Substitutions in a nanobody against a teleost SCP domain-containing protein

The target was an SCP domain-containing protein from Teleostei: MAGASFEQEFLDTHNAYRRKHGTPELTLSRDLCNSAQEWADHLVAINTMQHSNTNNGENLYYTWSSAPNTLTGKEAVDNWYSEMKDYNFSKPGFTSNTSHFTQVVWKESTEVGVGLGINGETVFVVGQYNPAGNMNMEGYFINNVLPEGGGEKNTSGSDTSSQPPRSEATCTVL

The starting nanobody (VHH), numbered sequentially along the chain: EVQLVESGGGLVQAGGSLRLSCVASGITLRDNPLAWYRQPPGNERDWVATIQGDRTRYADSVKGRFTVSRDNAKNTLYLQMNSLEPEDTATYYCWDPNHMIWGQGTLVTVSS

A model of the two together, with the target as the first chain:
């Protein structure tokens, strides 16, 4: 079911939210869509929510619909983004109740893919991201999760884009 | 942080009733799908009931006896269990699939 129009809606919704946060647009990756679809099919088979074993960033959405064929690619992204209301921009970091939002707007993620699994009225949406977001190392959240209206304030022409931090930390992707 | 805390379990005679509660913090329960599961001693967790919005679904084994409901003002999910049978003995868990969070469980023991 993750047809071209669903995939495009999913991508466009991400990029509308990312523009609000001054982050570069994502591009759709066929490899990530294939990976996400494989996982969505697995979630249908086991009929529960579980993160994949991949190294990709990953957001999962479960819903139950009397008309699953009318589900848009926007719906899951809106749900994930709605967690922004609980995110404390003055204390950046990982929390489980905001991790979907932070992955949606994660500045350093460049690619996204989507899978859609439907069994009767049960719907699973799998979003996968590369590079993975939600890296819980020093500096990562402040540099990757910008507040609304954040991002480039380029009046001098200087390029201040984030460099990857010097890394020793182990991160858990959720 | 998201937490789900169940309460209301206990020992009850066959034919009796209990009401379980699942109080959520860190999320608003309104339109989120939420479920009750149970784990009989020595067995896997079994699905019991799901609520999303105004819609409910039940496992065949509890249909007509159990009712799931929600009180949005109290941010609480309920499971009303009537006509209890010894086979209903289990630890009952509240489940939020979108945050992948289980409660700690509340034990229900139904004696004959």
């Amino acid at each position: 079911m993750a047809g071209a129009s669903f995939e495009q809606e999913f991508l466009d919704t991400h990029n509308a939210y990312r523009r609000k946060h001054g982050t570069p647009e994502l591009t759709l990756s066929r490899d990530l869509c294939n990976s996400a679809q494989e996982w969505a099919d697995h979630l249908v088979a086991i009929n529960t929510m579980q993160h994949s074993n991949t190294n990709n960033g990953e957001n999962l959405y479960y819903t139950w619909s009397s008309a699953p064929n009318t589900l848009t690619g926007k719906e899951a992204v809106d749900n994930w983004y709605s967690e922004m209301k609980d995110y404390n921009f003055s204390k950046p970091g990982f929390t489980s109740n905001t991790s979907h939002f932070t992955q949606v707007v994660w500045k350093e993620s460049t690619e996204v893919g989507v899978g859609l699994g439907i069994n009767g009225e049960t719907v699973f949406v799998v979003g996968q991201y590369n590079p993975a977001g939600n890296m819980n190392m020093e500096g990562y959240f402040i540099n990757n999760v910008l507040p609304e209206g954040g991002g480039e304030k380029n009046t001098s022409g200087s390029d201040t884009s984030s460099q990857p931090p010097r890394s020793e930390a182990t991160c858990t992707v959720l | 942080e998201v937490q789900l805390v169940e309460s209301g379990g206990g020992l009850v005679q066959a034919g009796g009733s209990l009401r379980l509660s699942c109080v959520a913090s860190g999320i608003t329960l309104r339109d989120n799908p939420l479920a009750w599961y149970r784990q009989p001693p020595g067995n896997e967790r079994d699905w019991v009931a799901t609520i999303q919005g105004d819609r409910t679904r039940y496992a065949d084994s509890v249909k007509g006896r159990f009712t799931v409901s929600r009180d949005n003002a109290k941010n609480t999910l309920y499971l009303q269990m009537n006509s209890l049978e010894p086979e209903d003995t289990a630890t009952y868990y509240c489940w939020d699939p979108n945050h992948m969070i289980w409660g700690q469980g509340t034990l229900v023991t139904v004696s004959s």

Every structure and outcome here was a computed prediction, not a laboratory measurement.

Mutant 1. Taken on its own, P33K was predicted to disfavor binding strongly. The binder's Pro33, in CDR1, had rested against Tyr62 on a target strand. Lysine kept that contact, reached the target's Thr63 and hydrogen-bonded to its Tyr61. Elsewhere, the binder's Glu1 and Asn98 gained hydrogen bonds, but Asn98 stopped packing against Tyr62. The added bonds may have been poor compensation for losing proline's compact, rigid ring. The starting design remained the current lead.

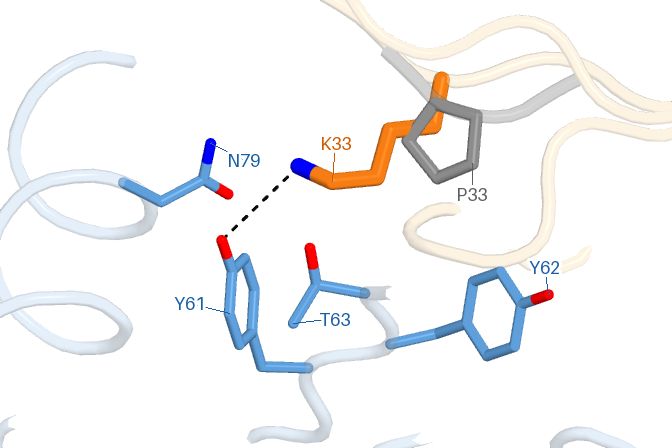
P33K beside target Tyr61, Tyr62, Thr63 and Asn79, with the old side chain in gray, the new one in orange and target residues in blue. In every panel, a dashed line is a polar contact in that particular model; some don't hold up in repeat predictions, and the text doesn't count them.

Mutant 2. All told, the R57Y mutant was modelled as binding far more weakly than the current lead, and it was dropped. Tyrosine at this CDR2 position lay against the target's Trp64, as arginine had. However, the binder's Pro33 lost its packing with target Tyr62, and its Gln52 with Trp64. New contacts from binder Arg30 to target Lys85 and from binder Asn98 to target Tyr61 apparently did not make up the difference.

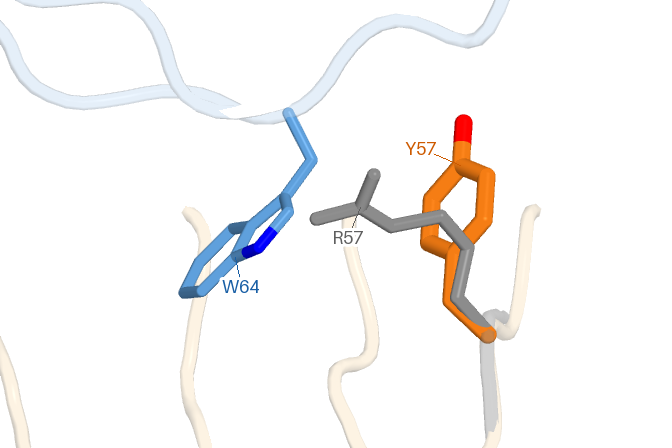
R57Y beside target Trp64, with the old binder laid onto the new pose.

Mutant 3. For D31S, the predicted change in binding was essentially nil. Neither aspartate nor serine at this CDR1 position made a lasting contact with the target, which probably explained why removing the charge mattered so little. The backbone of the binder's Gly26 gained a hydrogen bond to the target's Asn97 without evident benefit. The substitution was not kept.

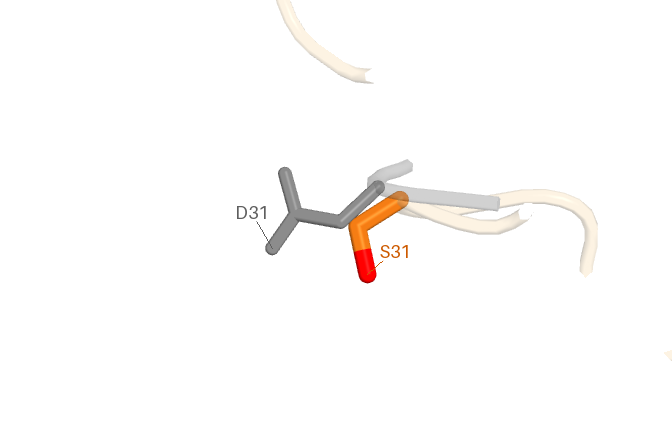
D31S, with no target residue near enough to be drawn.

Mutant 4. When R57L was made in the starting binder, predicted binding went down sharply. Leucine still met the target's Trp64, and the binder's Arg55 gained a contact with target Ser66, so the contacts offered no clear cause. As with tyrosine, an uncharged side chain against the indole ring was insufficient, suggesting that arginine supplied something beyond packing. Arg57 stayed.

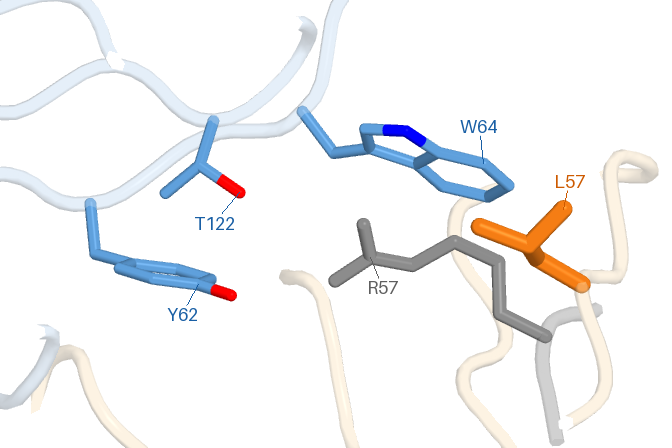
R57L with target Tyr62, Trp64 and Thr122.

Mutant 5. According to the prediction, G26S made the binder no better or worse at holding the target. Gly26 in CDR1 had only grazed Asn97 in a target loop, whereas Ser26 formed a hydrogen bond to it. That bond came from the binder's backbone, so the new hydroxyl probably had little to contribute. The current lead was unchanged.

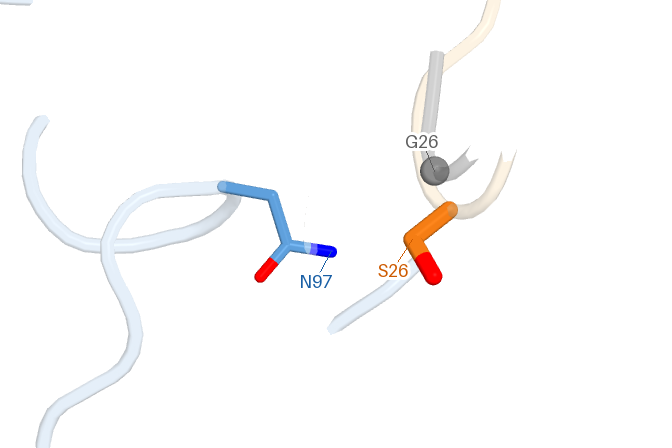
G26S next to target Asn97.

Mutant 6. By itself, M100L appeared in the prediction to favor binding. Met100 in CDR3 had nestled against the target's loop residues Met49, Gln50 and His51 and its strand residue Leu60. The shorter leucine kept the loop contacts and gave up Leu60. Nearby, the binder's Pro97 came against Met49, and the backbone of its Asn98 hydrogen-bonded to the target's His100. A less flexible hydrophobic side chain may have let CDR3 settle more snugly. This mutant became the current lead.

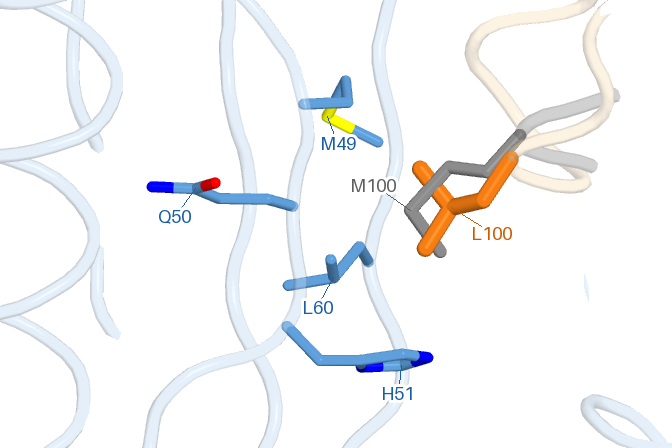
M100L among target Met49, Gln50, His51 and Leu60.

Mutant 7. Overall, the R57F mutant was predicted to bind much more weakly than the current lead. In that lead, the binder's Arg57 both leaned on the target's Trp64 and formed a salt bridge with its Glu121. Phenylalanine could not supply such a charge pair, but the mutant could not be placed reliably on the target, so its contacts were unknown. It was discarded.

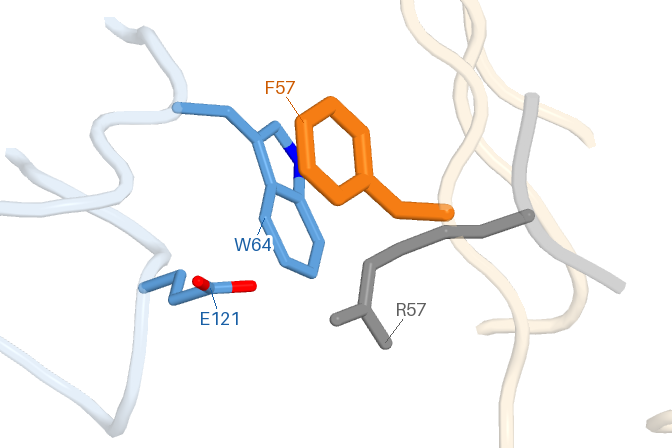
R57F with target Trp64 and Glu121.

Mutant 8. For R57N, the computed change in binding was a large decrease. Asparagine maintained contact with the target's Trp64 but lost the salt bridge to Glu121, while the binder's Asn98 picked up target Tyr61. A neutral polar residue thus fared as poorly as the aromatic and aliphatic ones. Loss of positive charge was the likeliest shared cause, though that particular bridge could not be the whole explanation, since the starting design had needed Arg57 without showing it. Arginine was retained.

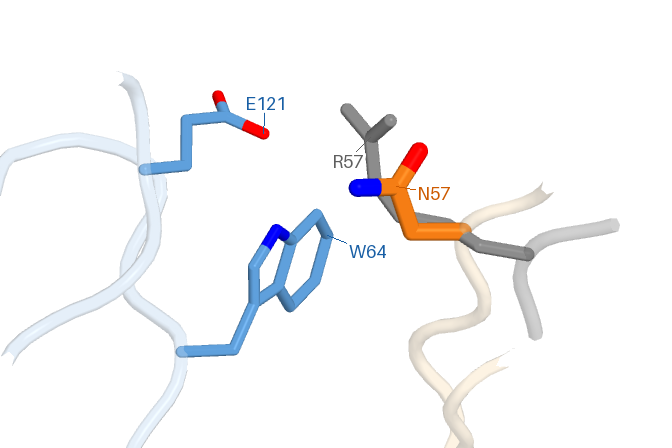
R57N with target Trp64 and Glu121.

Mutant 9. With Q52G in the binder, predicted binding fell steeply. Gln52 in CDR2 had hydrogen-bonded to the target's Thr63 and to the backbone of Trp64, while also lying against that tryptophan. Glycine lost these bonds and barely reached Trp64, and the binder's Asn98 no longer packed against target Tyr62. Glutamine's reach and amide group seemed well matched to the polar groups exposed along this strand, and it stayed in the current lead.

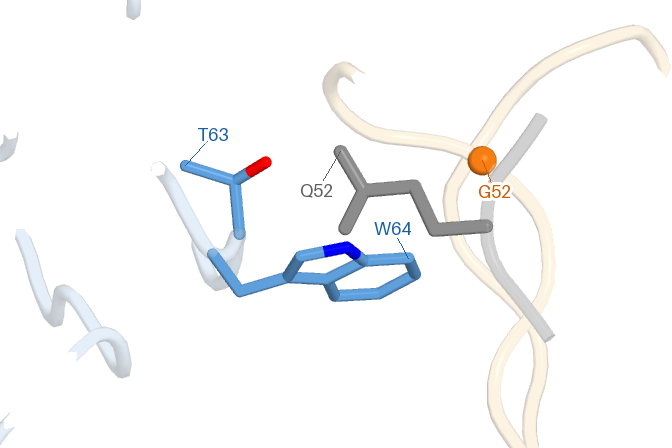
Q52G beside target Thr63 and Trp64.

Mutant 10. As modelled, G26D left the binder's hold on the target about the same. In the current lead, Gly26 already made a backbone hydrogen bond to the target's Asn97, and aspartate preserved it. Binder Arg30 gained contact with target Lys85, and binder Asn32 a hydrogen bond to target Asn79, with no net advantage. As with serine, the side chain at position 26 seemed to matter little, and the substitution was not adopted.

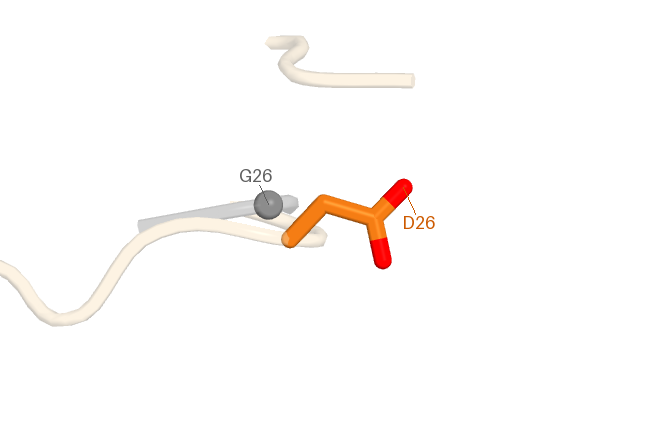
G26D, with no target residue near enough to be drawn.

Mutant 11. In isolation, R30P appeared neutral for predicted binding. Arg30 in CDR1 had no persistent target contact in the current lead, and proline made none either. Tolerance of both a lost charge and a more constrained backbone suggested that the interface asked little of this position. The current lead kept its arginine.

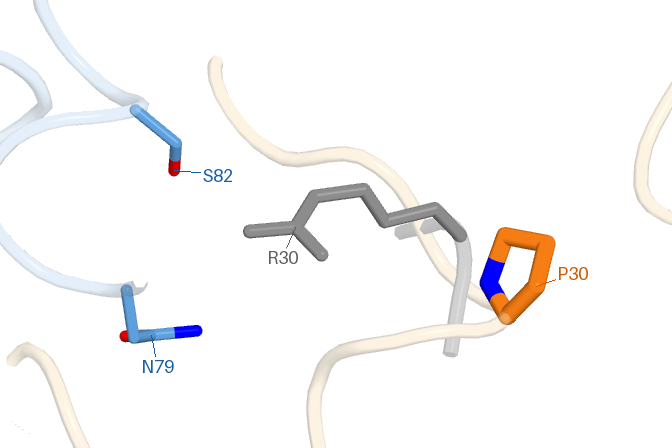
R30P near target Asn79 and Ser82.

Mutant 12. On balance, the P33T mutant was expected to bind more weakly, and it was set aside. Threonine sat against the target's Tyr62 just as proline had, so the contacts did not explain the decline. Together with the lysine result, it suggested that proline's ring either fitted the aromatic side chain especially well or held CDR1 in a useful shape.

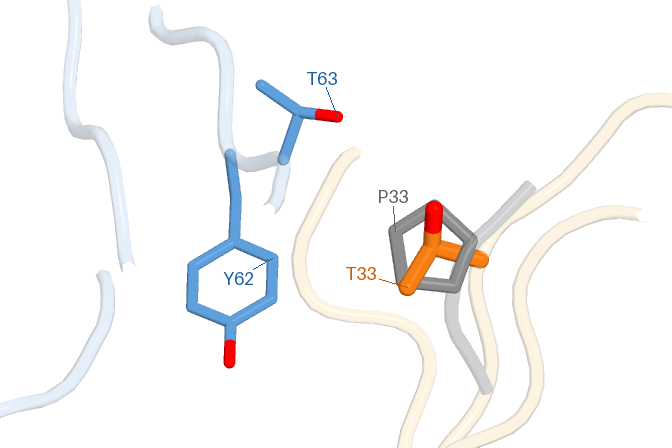
P33T beside target Tyr62 and Thr63.

Mutant 13. For N32Q, the modelled change in binding was negligible. Asn32 in CDR1 only brushed the target's Asn79, and glutamine did the same. Lengthening the side chain by a methylene group while keeping its amide found no new partner, and the substitution was not carried forward.

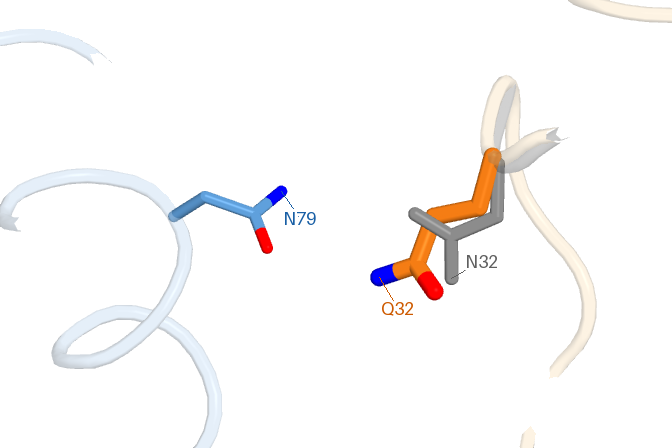
N32Q near target Asn79.

Mutant 14. When N32L was introduced, predicted binding went up. Where asparagine had skimmed the target's Asn79, leucine packed against its Tyr61. The binder's Arg30 also gained a hydrogen bond to Asn79, and its Pro33 came against target Thr63. A hydrophobic side chain plausibly suited the tyrosine ring better than either amide had, helping to seat the neighboring CDR1 residues. The mutant, now N32L+M100L, became the current lead.

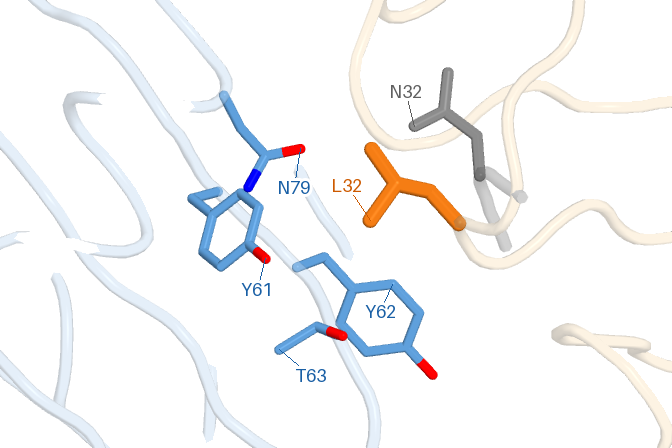
N32L with target Tyr61, Tyr62, Thr63 and Asn79.

Mutant 15. According to the prediction, L32I made the binder worse at holding the target. Isoleucine lost leucine's contact with target Tyr61 and found no stable replacement. The contacts just gained by the binder's Arg30 and Pro33 disappeared, as did one between its Ile27 and target Asn97, although its Leu100 gained packing with target Gln50. Because the two side chains are isomers, shape probably mattered here beyond hydrophobicity, with branching next to the backbone fitting less well. Leu32 was kept.

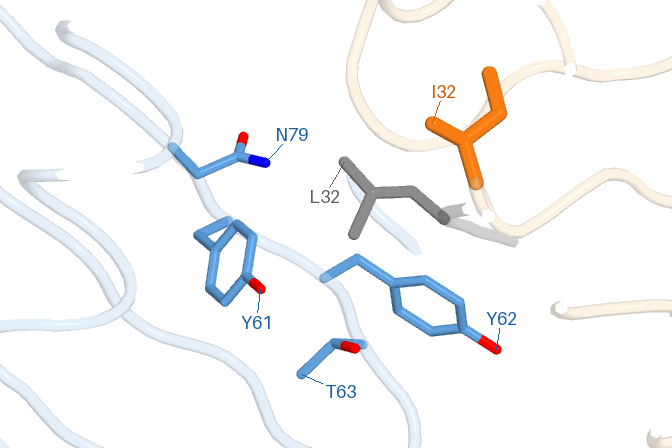
L32I with target Tyr61, Tyr62, Thr63 and Asn79.

Mutant 16. Taken on its own, P97I was predicted to favor binding. Isoleucine at this CDR3 position touched the target's Met49 and Tyr62, as proline had, and the differences lay around it. The binder's framework Tyr37 gained a hydrogen bond to target Thr48, its Trp95 met Met49, and its Ile101 met target Ser96. Meanwhile CDR1 gave up the contacts of Arg30, Leu32 and Pro33 with target Asn79, Tyr61 and Thr63, respectively. Replacing proline with a larger, less constrained residue may have shifted the fit toward CDR3. This mutant, N32L+P97I+M100L, became the current lead.

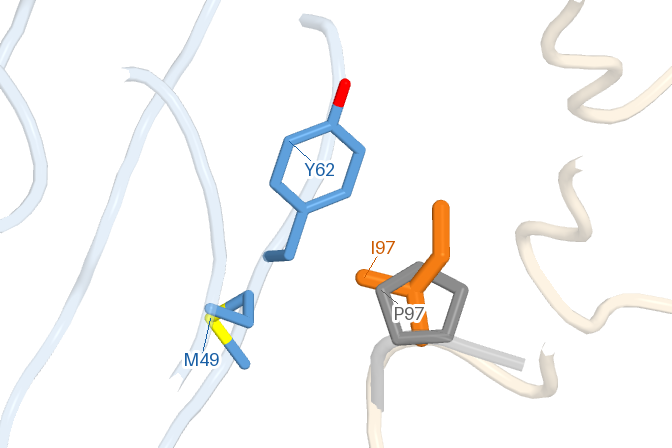
P97I with target Met49 and Tyr62.

Mutant 17. All told, the R57K mutant was predicted to bind about as well as the current lead. Lysine lay against the target's Trp64 as arginine did, and neither showed a salt bridge to Glu121 in this background. It was the only tolerated replacement at position 57 and the only positively charged one, supporting the inference that a long, basic side chain suited the site, although the others had been tried on earlier leads. With no gain, Arg57 was retained.

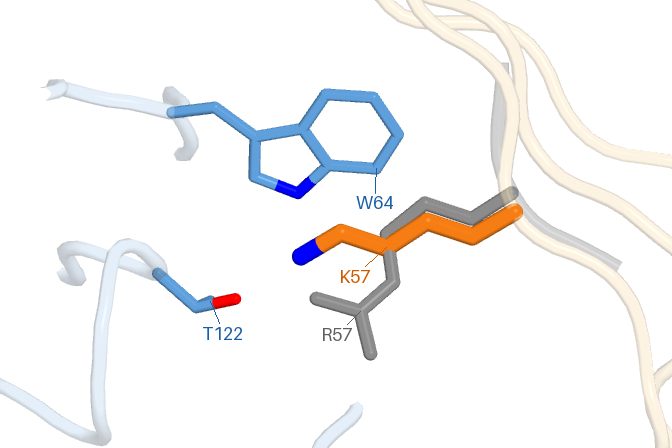
R57K with target Trp64 and Thr122.

The best design was N32L+P97I+M100L, which had a confidently modelled interface and was predicted to bind far better than the starting nanobody.

Its sequence was: EVQLVESGGGLVQAGGSLRLSCVASGITLRDLPLAWYRQPPGNERDWVATIQGDRTRYADSVKGRFTVSRDNAKNTLYLQMNSLEPEDTATYYCWDINHLIWGQGTLVTVSS

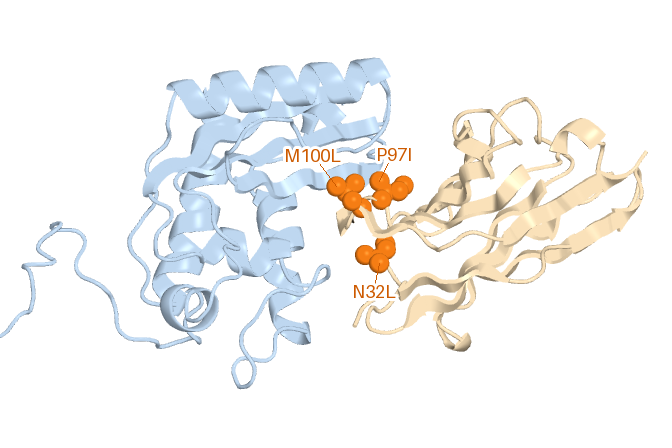
The whole final complex, with the target in pale blue, the binder in pale orange and the side chains changed by N32L+P97I+M100L as orange spheres.

The predictions favored a binder that covered both the target strand from Tyr61 to Trp64 and the loop from Thr48 to His51. Along the strand, they preferred the binder's rigid Pro33 against Tyr62, its Gln52 amide bonded to Thr63 and the Trp64 backbone, and arginine or lysine at position 57 beside Trp64. At the loop, they preferred branched hydrophobic residues in CDR3, with isoleucine at 97 spanning Met49 and Tyr62 and leucine at 100 covering Met49 to His51. Leucine was also the favored residue at binder position 32, though its Tyr61 contact did not survive P97I and its value was not retested afterward.

Other contacts in the final model were never probed by substitution. The binder's Asn98 hydrogen-bonded to target Tyr62 and His100, its His99 to Glu83 and its Tyr37 to Thr48. Its Thr50 and Arg55 both lay against Trp64, and Arg55 also paired with Glu121.

The predictions argued against uncharged residues at binder position 57, removing the Gln52 side chain, lysine or threonine at 33, and isoleucine in place of Leu32. The substitutions tried at 26, 30 and 31 made little difference. Extra hydrogen bonds alone were a poor guide, and each predicted gain came from an aliphatic side chain whose arrival also brought neighboring binder residues into contact with the target.